# A helical minibinder against the DnaA helix-turn-helix protein from Sphingopyxis

The binder covers a mostly helical surface of the Sphingopyxis DnaA helix-turn-helix protein, where two segments far apart in sequence form a patch of aliphatic and aromatic side chains, with lysines and glutamates among them.

Target sequence: MQVASPPSQSPADGRAPSLGALLVKIASAYFNVGDEKDLFRSGRMPCVCRARWAVAMVLYSDIGWGKKRIAKFLIKDKKAIHHGLKRARALYQTDPQFFAGVELLRKEVFL

Starting binder, 74 residues: MPEELSDAEAARRLERRREEMRRENRRQERILEEGVRSGTFGSEELARRLRRQHAAMDRAAERAIRRLRELAAQ

This is the structural model for those sequences.
């Protein structure tokens, strides 16, 4: 019986919590966000919001972070995270570019 | 704990991940195609959808890698 290898989480990498930062970096690149730090700010540019909510969606749905932890990480209040996750779910179903971005991020989690 | 990941390092990680994705995606496609061919599971529609999704993911990885390399060169 061959089970998929456990997730690659080596303590020797010394990059905890590196997964969140990695997701931010990749999402910012994919959605063409000029400054990835904008994901942690109050700006409302569409590309920033799409990148931010893609990250939030993967953290919530695939990694299992609670909304409070995601809010802390993204420097948003919990209501903003709740609203953003609803937006992300809608975009995931209706926007092929958003779908592909989320799926790319998910591969970082599951591979 | 503070964390910094350079654009160049992110690009290299994503390049490695893209290759791993390609291998796993081809494996999954082959398994589904075998199921469809043998009539044990799946469908031609599902196999075509899987291939389209995997191609879109590969293009997304390419786009992100290209952007990260551009940023690293600035």
């Amino acid at each position: 019986m061959q089970v998929a290898s456990p997730p690659s989480q080596s303590p020797a990498d010394g990059r905890a919590p590196s997964l969140g930062a990695l997701l931010v970096k990749i999402a910012s690149a994919y959605f063409n966000v000029g400054d990835e730090k904008d994901l942690f700010r109050s700006g409302r540019m569409p590309c920033v919001c799409r990148a931010r909510w893609a990250v939030a969606m993967v953290l919530y749905s695939d990694i299992g972070w609670g909304k409070k932890r995601i809010a802390k990480f993204l420097i948003k209040d919990k209501k903003a995270i709740h609203h953003g996750l609803k937006r992300a779910r809608a975009l995931y179903q209706t926007d092929p570019q958003f779908f592909a971005g989320v799926e790319l991020l998910r591969k970082e989690v599951f591979l | 704990m503070p964390e910094e990941l350079s654009d160049a390092e992110a690009a290299r990680r994503l390049e490695r991940r893209r290759e791993e994705m390609r291998r796993e995606n081809r494996r999954q496609e082959r398994i589904l195609e075998e199921g469809v061919r043998s009539g044990t599971f799946g469908s031609e529609e599902l196999a075509r959808r899987l291939r389209r999704q995997h191609a879109a993911m590969d293009r997304a990885a390419e786009r992100a890698i290209r952007r990260l390399r551009e940023l690293a060169a600035q």

The binder's first helix lies against target K25, I26, K107, E108 and L111, while its second runs across target F99, A100, E103, Y30 and A29. All structures and binding effects described here are computed, not measured. Each trial alters the template, meaning the best design so far.

Trial 1. N25E/L68D puts an acid on each helix. Binder N25 only grazes target K107, whereas L68 rests against target K25 and A29. The modelled interaction gets much weaker, and the binder has no reliable placement. Putting a charge where leucine makes nonpolar contact is a plausible cause, though the two changes are not separated here.

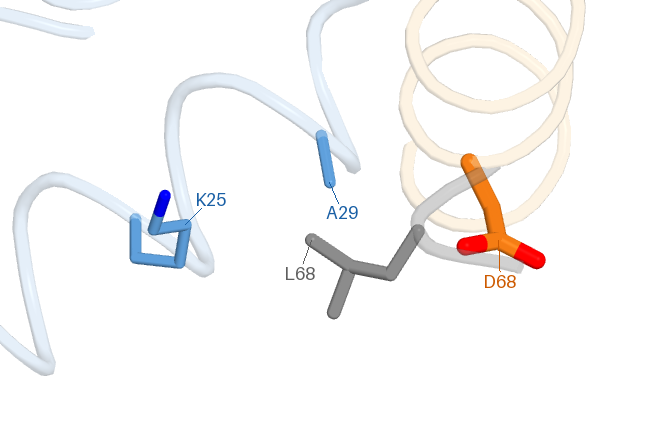
L68D overlaid on the template's pose near target K25 and A29, with the old side chain gray, the new one orange and target residues blue. Here and below, any dashes link polar atoms that lie close in one sampled model; the discussion ignores those that don't recur across predictions.

Trial 2. L68Q alone replaces the same leucine, on target K25 and A29, with a neutral amide. Predicted binding is again far weaker, with no dependable pose. Since removing the leucine is costly even without adding a charge, this position probably needs a hydrophobic side chain to cover the alanine and the aliphatic stem of the lysine.

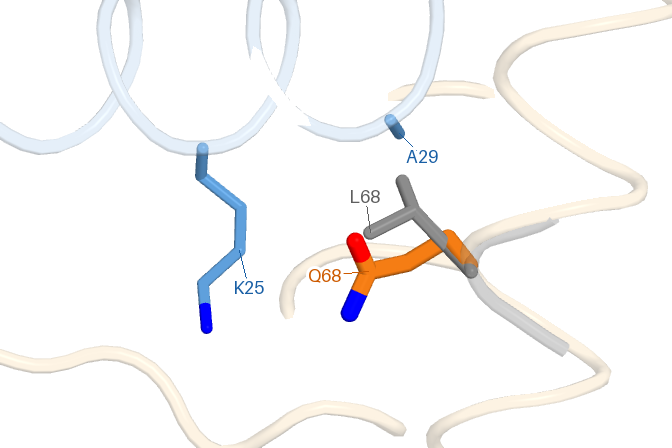
L68Q overlaid on the template's pose, beside target K25 and A29.

Trial 3. E24D/N25F changes neighbours on the first helix: E24 has no lasting target contact, and N25 brushes target K107. The modelled interaction gets stronger, and this becomes the template. Neither new residue holds a steady contact. Elsewhere, binder M57 gains target L104, while Q53 leaves target F99 and A60 leaves target A100. The binder may be seating differently, but the contacts do not explain the gain.

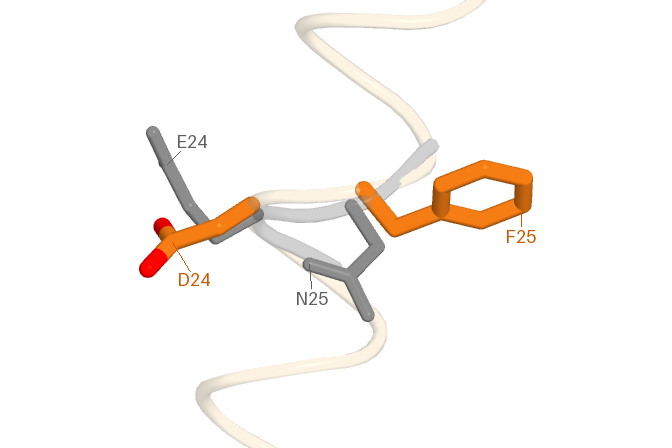
E24D/N25F with the old binder overlaid on the new pose, and no target residue near enough to draw.

Trial 4. A56I enlarges a second-helix alanine that makes no persistent contact with the target. The change is expected to help and is carried forward. The isoleucine just reaches target A100, and binder R13 picks up a salt bridge to target E108. The longer nonpolar side chain may close a gap that a methyl group leaves open.

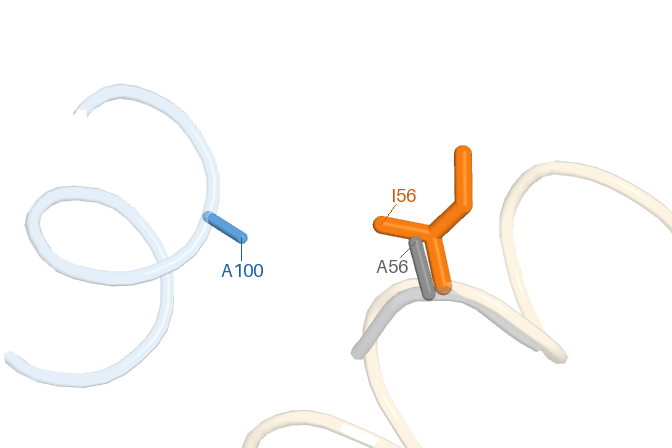
A56I beside target A100.

Trial 5. D7K/R13N alters two charged residues on the first helix. D7 pairs with target K25 while lying near target E36, and R13 leans on target L22 and pairs with target E108. The modelled interaction weakens sharply, leaving no trustworthy pose. Neither original ion pair can form, and the new lysine would probably repel target K25, but each change's share is unknown.

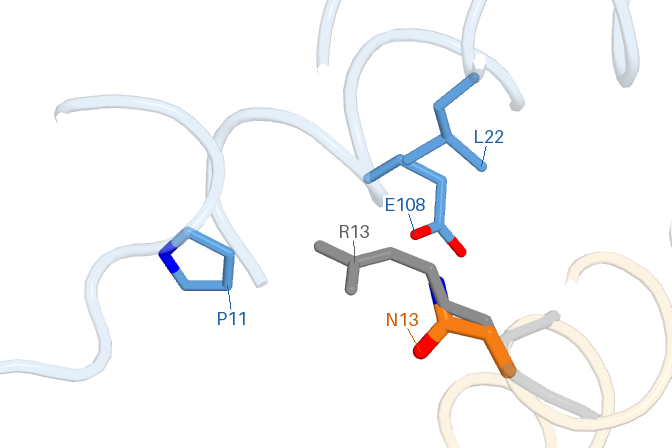
R13N overlaid on the template's pose, with target P11, L22 and E108.

Trial 6. In E20A/R63H, the outgoing glutamate skims target L111, and the arginine lies against target Y30 and hydrogen-bonds to its backbone. Predicted binding is essentially unchanged, so the template stays. A20 has no steady partner. H63 keeps both interactions with the tyrosine and adds a hydrogen bond to target N32, which suggests that histidine can do the arginine's job here.

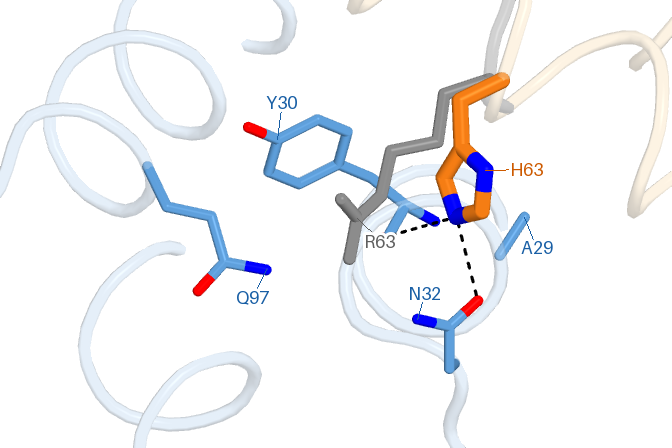
R63H among target A29, Y30, N32 and Q97.

Trial 7. D7E/R63S lengthens the acid paired with target K25 and shortens the residue lying on target Y30. Together they are expected to hurt, and they are dropped. E7 keeps the salt bridge, but S63 loses touch with the target, and binder R13 no longer pairs with target E108. Serine is probably too short to cover the tyrosine as arginine and histidine do, although D7E may contribute.

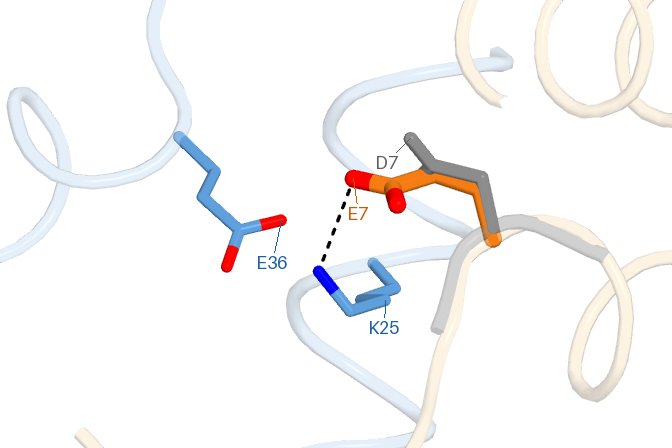
D7E with target K25 and E36.

Trial 8. L46E/Q53L changes two second-helix residues, neither in steady contact with the target in this template. The modelled interaction strengthens, and both changes are kept. L53 now sits against target F99, while E46 still has no partner. Leucine against an aromatic ring is a natural hydrophobic match and the likelier explanation, though it is not tested alone.

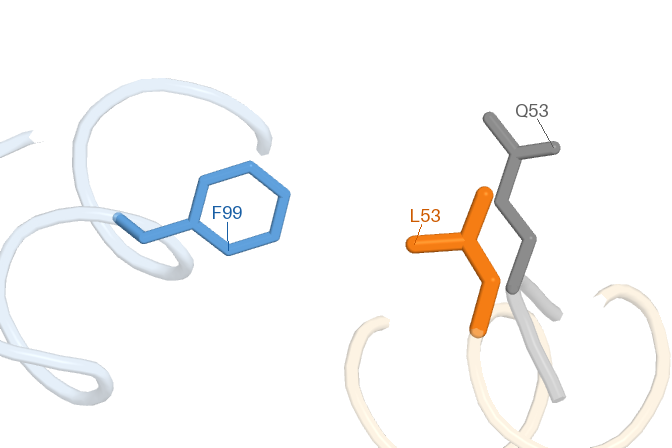
Q53L beside target F99.

Trial 9. A61M/R67Y replaces an alanine that only just meets target L104 and an arginine resting on target A29. Predicted binding falls steeply, and no convincing pose emerges. Methionine may crowd a tight space, or the tyrosine ring may fit poorly where a flexible arginine lies.

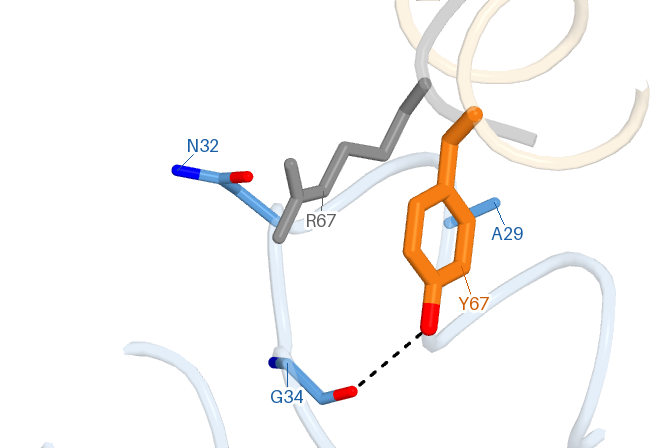
R67Y with target A29, N32 and G34.

Trial 10. L32V shortens a first-helix leucine that has no regular contact with the target. The modelled interaction gets far weaker, and the binder's position becomes uncertain. No interface contact accounts for this. Valine is beta-branched and less favourable in helices, so it may disturb the binder's own fold.

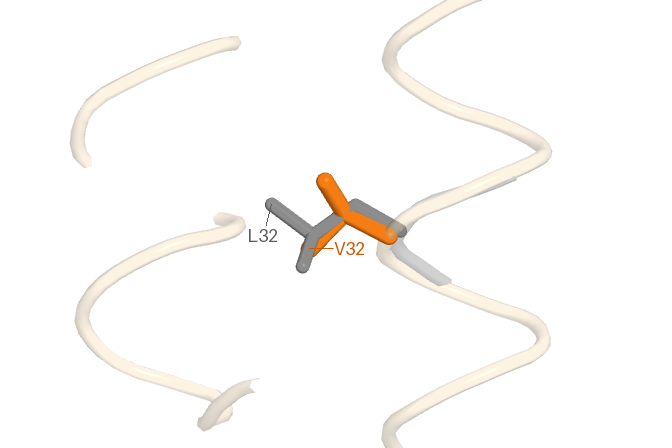
L32V overlaid on the template's pose, with no target residue close enough to show.

Trial 11. R13M/R27E replaces two first-helix arginines. R13 touches target L22 and pairs with target E108, while R27 has no steady partner. The combination is expected to hurt and is set aside. M13 keeps the leucine contact without the salt bridge, and E27 stays clear of the target. Binder I56 and A60 settle onto target A100, and M57 leaves target L104. The cost cannot be assigned to either change alone.

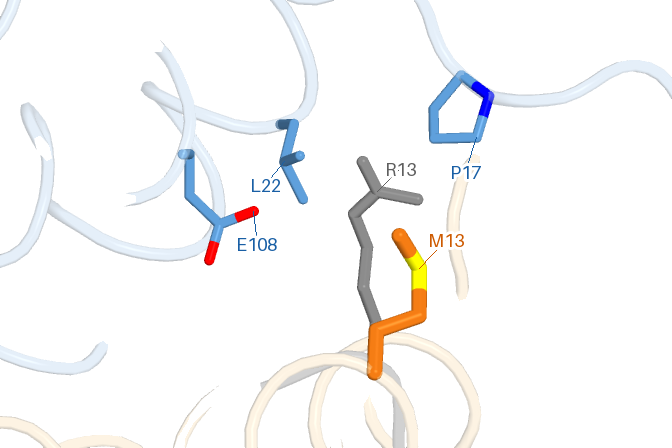
R13M with target P17, L22 and E108.

Trial 12. R12E/R13M makes the same replacement of the arginine on target L22 and E108, now with a change at R12, which does not engage the target. The modelled interaction is much weaker. M13 again touches target L22, and E12 finds no partner. Binder M57 loses target L104, and E4 moves away from target E36. Since R13M is shared with trial 11, the larger loss seems to reflect the accompanying change, though the contacts do not show how.

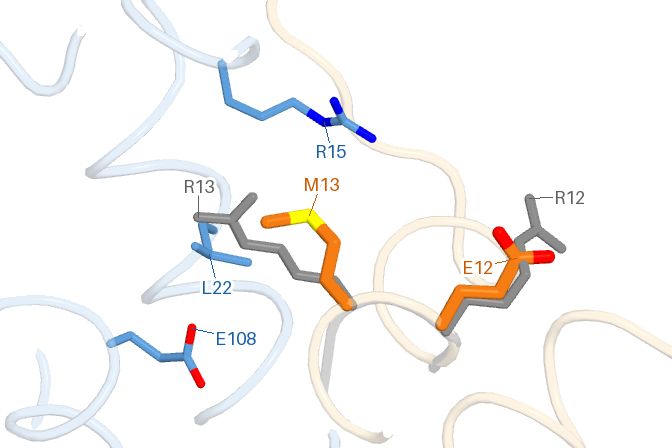
R12E/R13M with target R15, L22 and E108.

Trial 13. E20V/D24H removes two acids from the first helix. E20 lightly touches target L111, and D24 has no stable contact. Computed binding drops heavily, with no reliable pose to inspect. The template's sparse contacts at these positions offer no explanation.

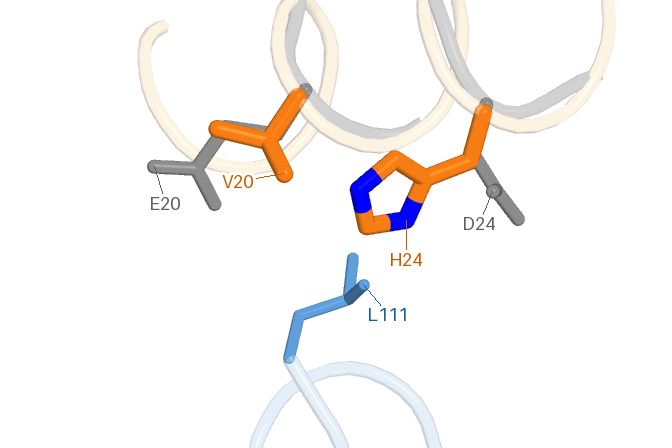
E20V/D24H overlaid on the template's pose, near target L111.

Trial 14. D7N/A61L neutralises the partner of target K25 and enlarges the alanine grazing target L104. This pair is expected to hurt badly, and the binder cannot be placed with confidence. Asparagine cannot form the salt bridge, and leucine, like methionine before it, may be too large for position 61. Either could be responsible.

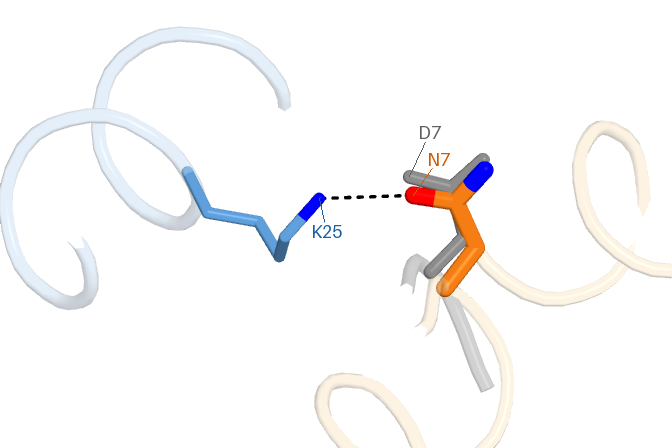
D7N beside target K25.

Trial 15. R13H/A64F changes the arginine on target L22 and E108, along with the alanine that sits against target Y30. The modelled interaction weakens greatly and yields no well-defined pose. Where a methyl group already meets the tyrosine, a phenyl ring probably has no room, though the histidine's effect is not isolated.

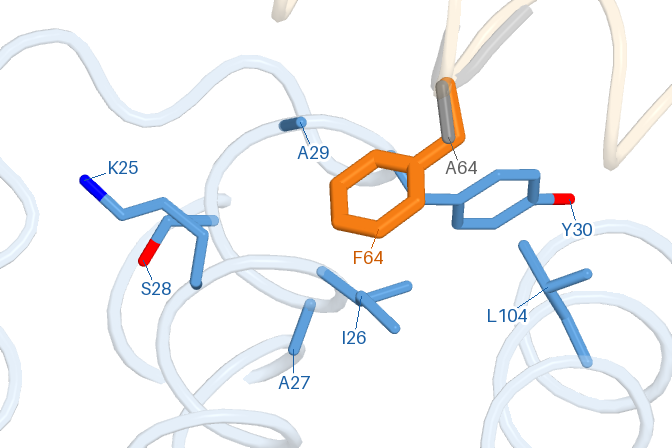
A64F overlaid on the template's pose, with target residues including I26, A29, Y30 and L104.

Trial 16. R13M/E20V combines two changes seen with other partners, replacing the arginine on target L22 and E108 and the glutamate that skims target L111. The modelled interaction gets stronger, giving a new template. M13 now lies on target P17, and V20 still only brushes target L111. Binder R17 gains a hydrogen bond to the backbone of target E108, M21 reaches target L111, and D24 pairs with target K107, while M57 loses target L104. The first helix seems to settle more favourably. The R13 salt bridge is evidently dispensable here, so the losses in trials 11 to 13 may owe more to R27E, R12E and D24H, or to those particular pairings.

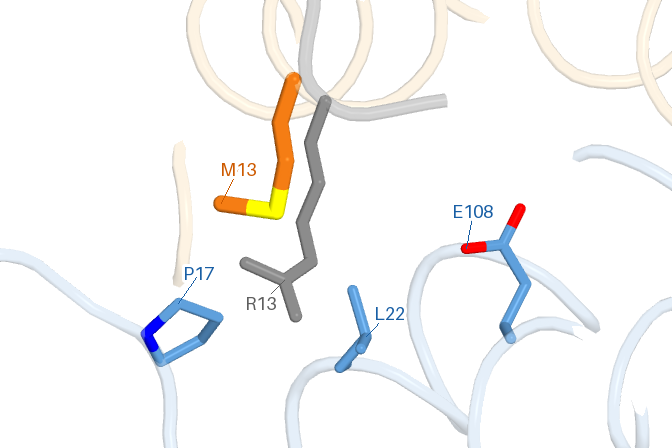
R13M shown against target P17, L22 and E108.

Trial 17. R67Y is now made alone, replacing an arginine that covers target A29 and hydrogen-bonds to target N32. Predicted binding becomes far weaker, without a credible pose. A rigid ring presumably cannot reproduce arginine's combination of flexible stem and polar tip. This change could also account for trial 9, which leaves the effect of A61M open.

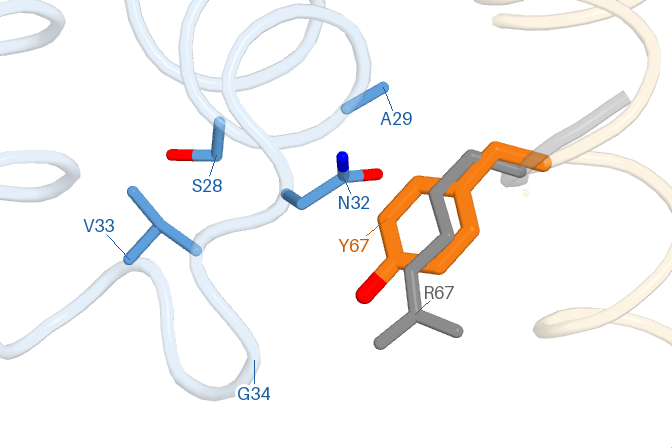
R67Y with target S28, A29, N32, V33 and G34.

Trial 18. I56A restores the starting alanine in place of the isoleucine that now rests on target A100. The modelled interaction gets much weaker, so the isoleucine stays. Alanine makes only glancing contact with that target residue. Together with trial 4, this suggests that nonpolar bulk is needed to span the gap.

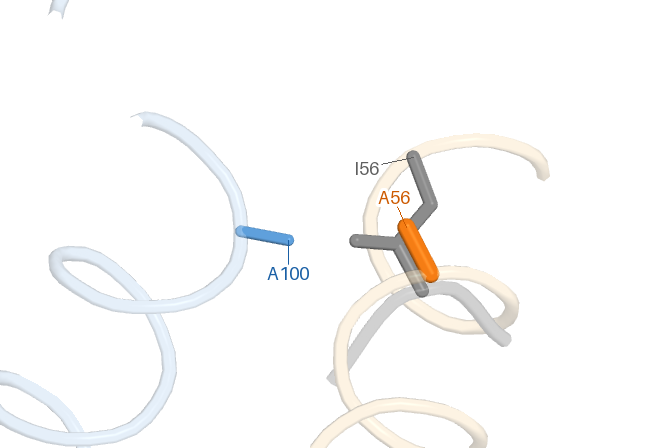
I56A beside target A100.

The best design is the template from trial 16, which carries R13M/E20V/E24D/N25F/L46E/Q53L/A56I. Its modelled interaction is far stronger than that of the starting binder, and its interface is predicted with confidence.

Final sequence: MPEELSDAEAARMLERRREVMRRDFRRQERILEEGVRSGTFGSEEEARRLRRLHAIMDRAAERAIRRLRELAAQ

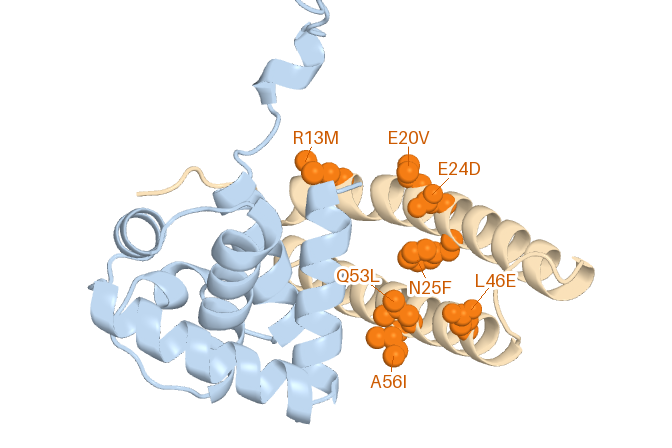
The whole final complex, with the target pale blue, the binder pale orange and side chains that differ from the start as orange spheres.

Against this target, the predictions favor a second helix with hydrophobic side chains sized to the surface beneath them. Single changes give the clearest support to binder I56 on target A100 and L68 on target K25 and A29. Binder L53 on target F99 and M57 along target E103 and K107 extend that face, while the small A60 and A64 sit close against target Y30. Beside them, the predictions favor side chains that both pack and hydrogen-bond: arginine at binder position 67 for target A29 and N32, and arginine or perhaps histidine at 63 for target Y30.

On the first helix, the favored design matches the target's charges, with binder D7 opposite target K25, R17 opposite target E108 and D24 opposite target K107. Nonpolar contacts surround these pairs, including binder M13 on target P17, L14 on target I26, and M21 and F25 along target K107. Several of these positions are never varied, so their roles rest on the modelled structure alone.

The predictions argue against a polar residue at binder position 68, alanine at 56, tyrosine at 67 and valine at 32, even though that last position makes no steady target contact. Less certainly, because the evidence comes from paired changes, they also disfavor losing the acid at 7 or 24, adding one at 12 or 27, serine at 63, and bulky side chains at 61 or 64.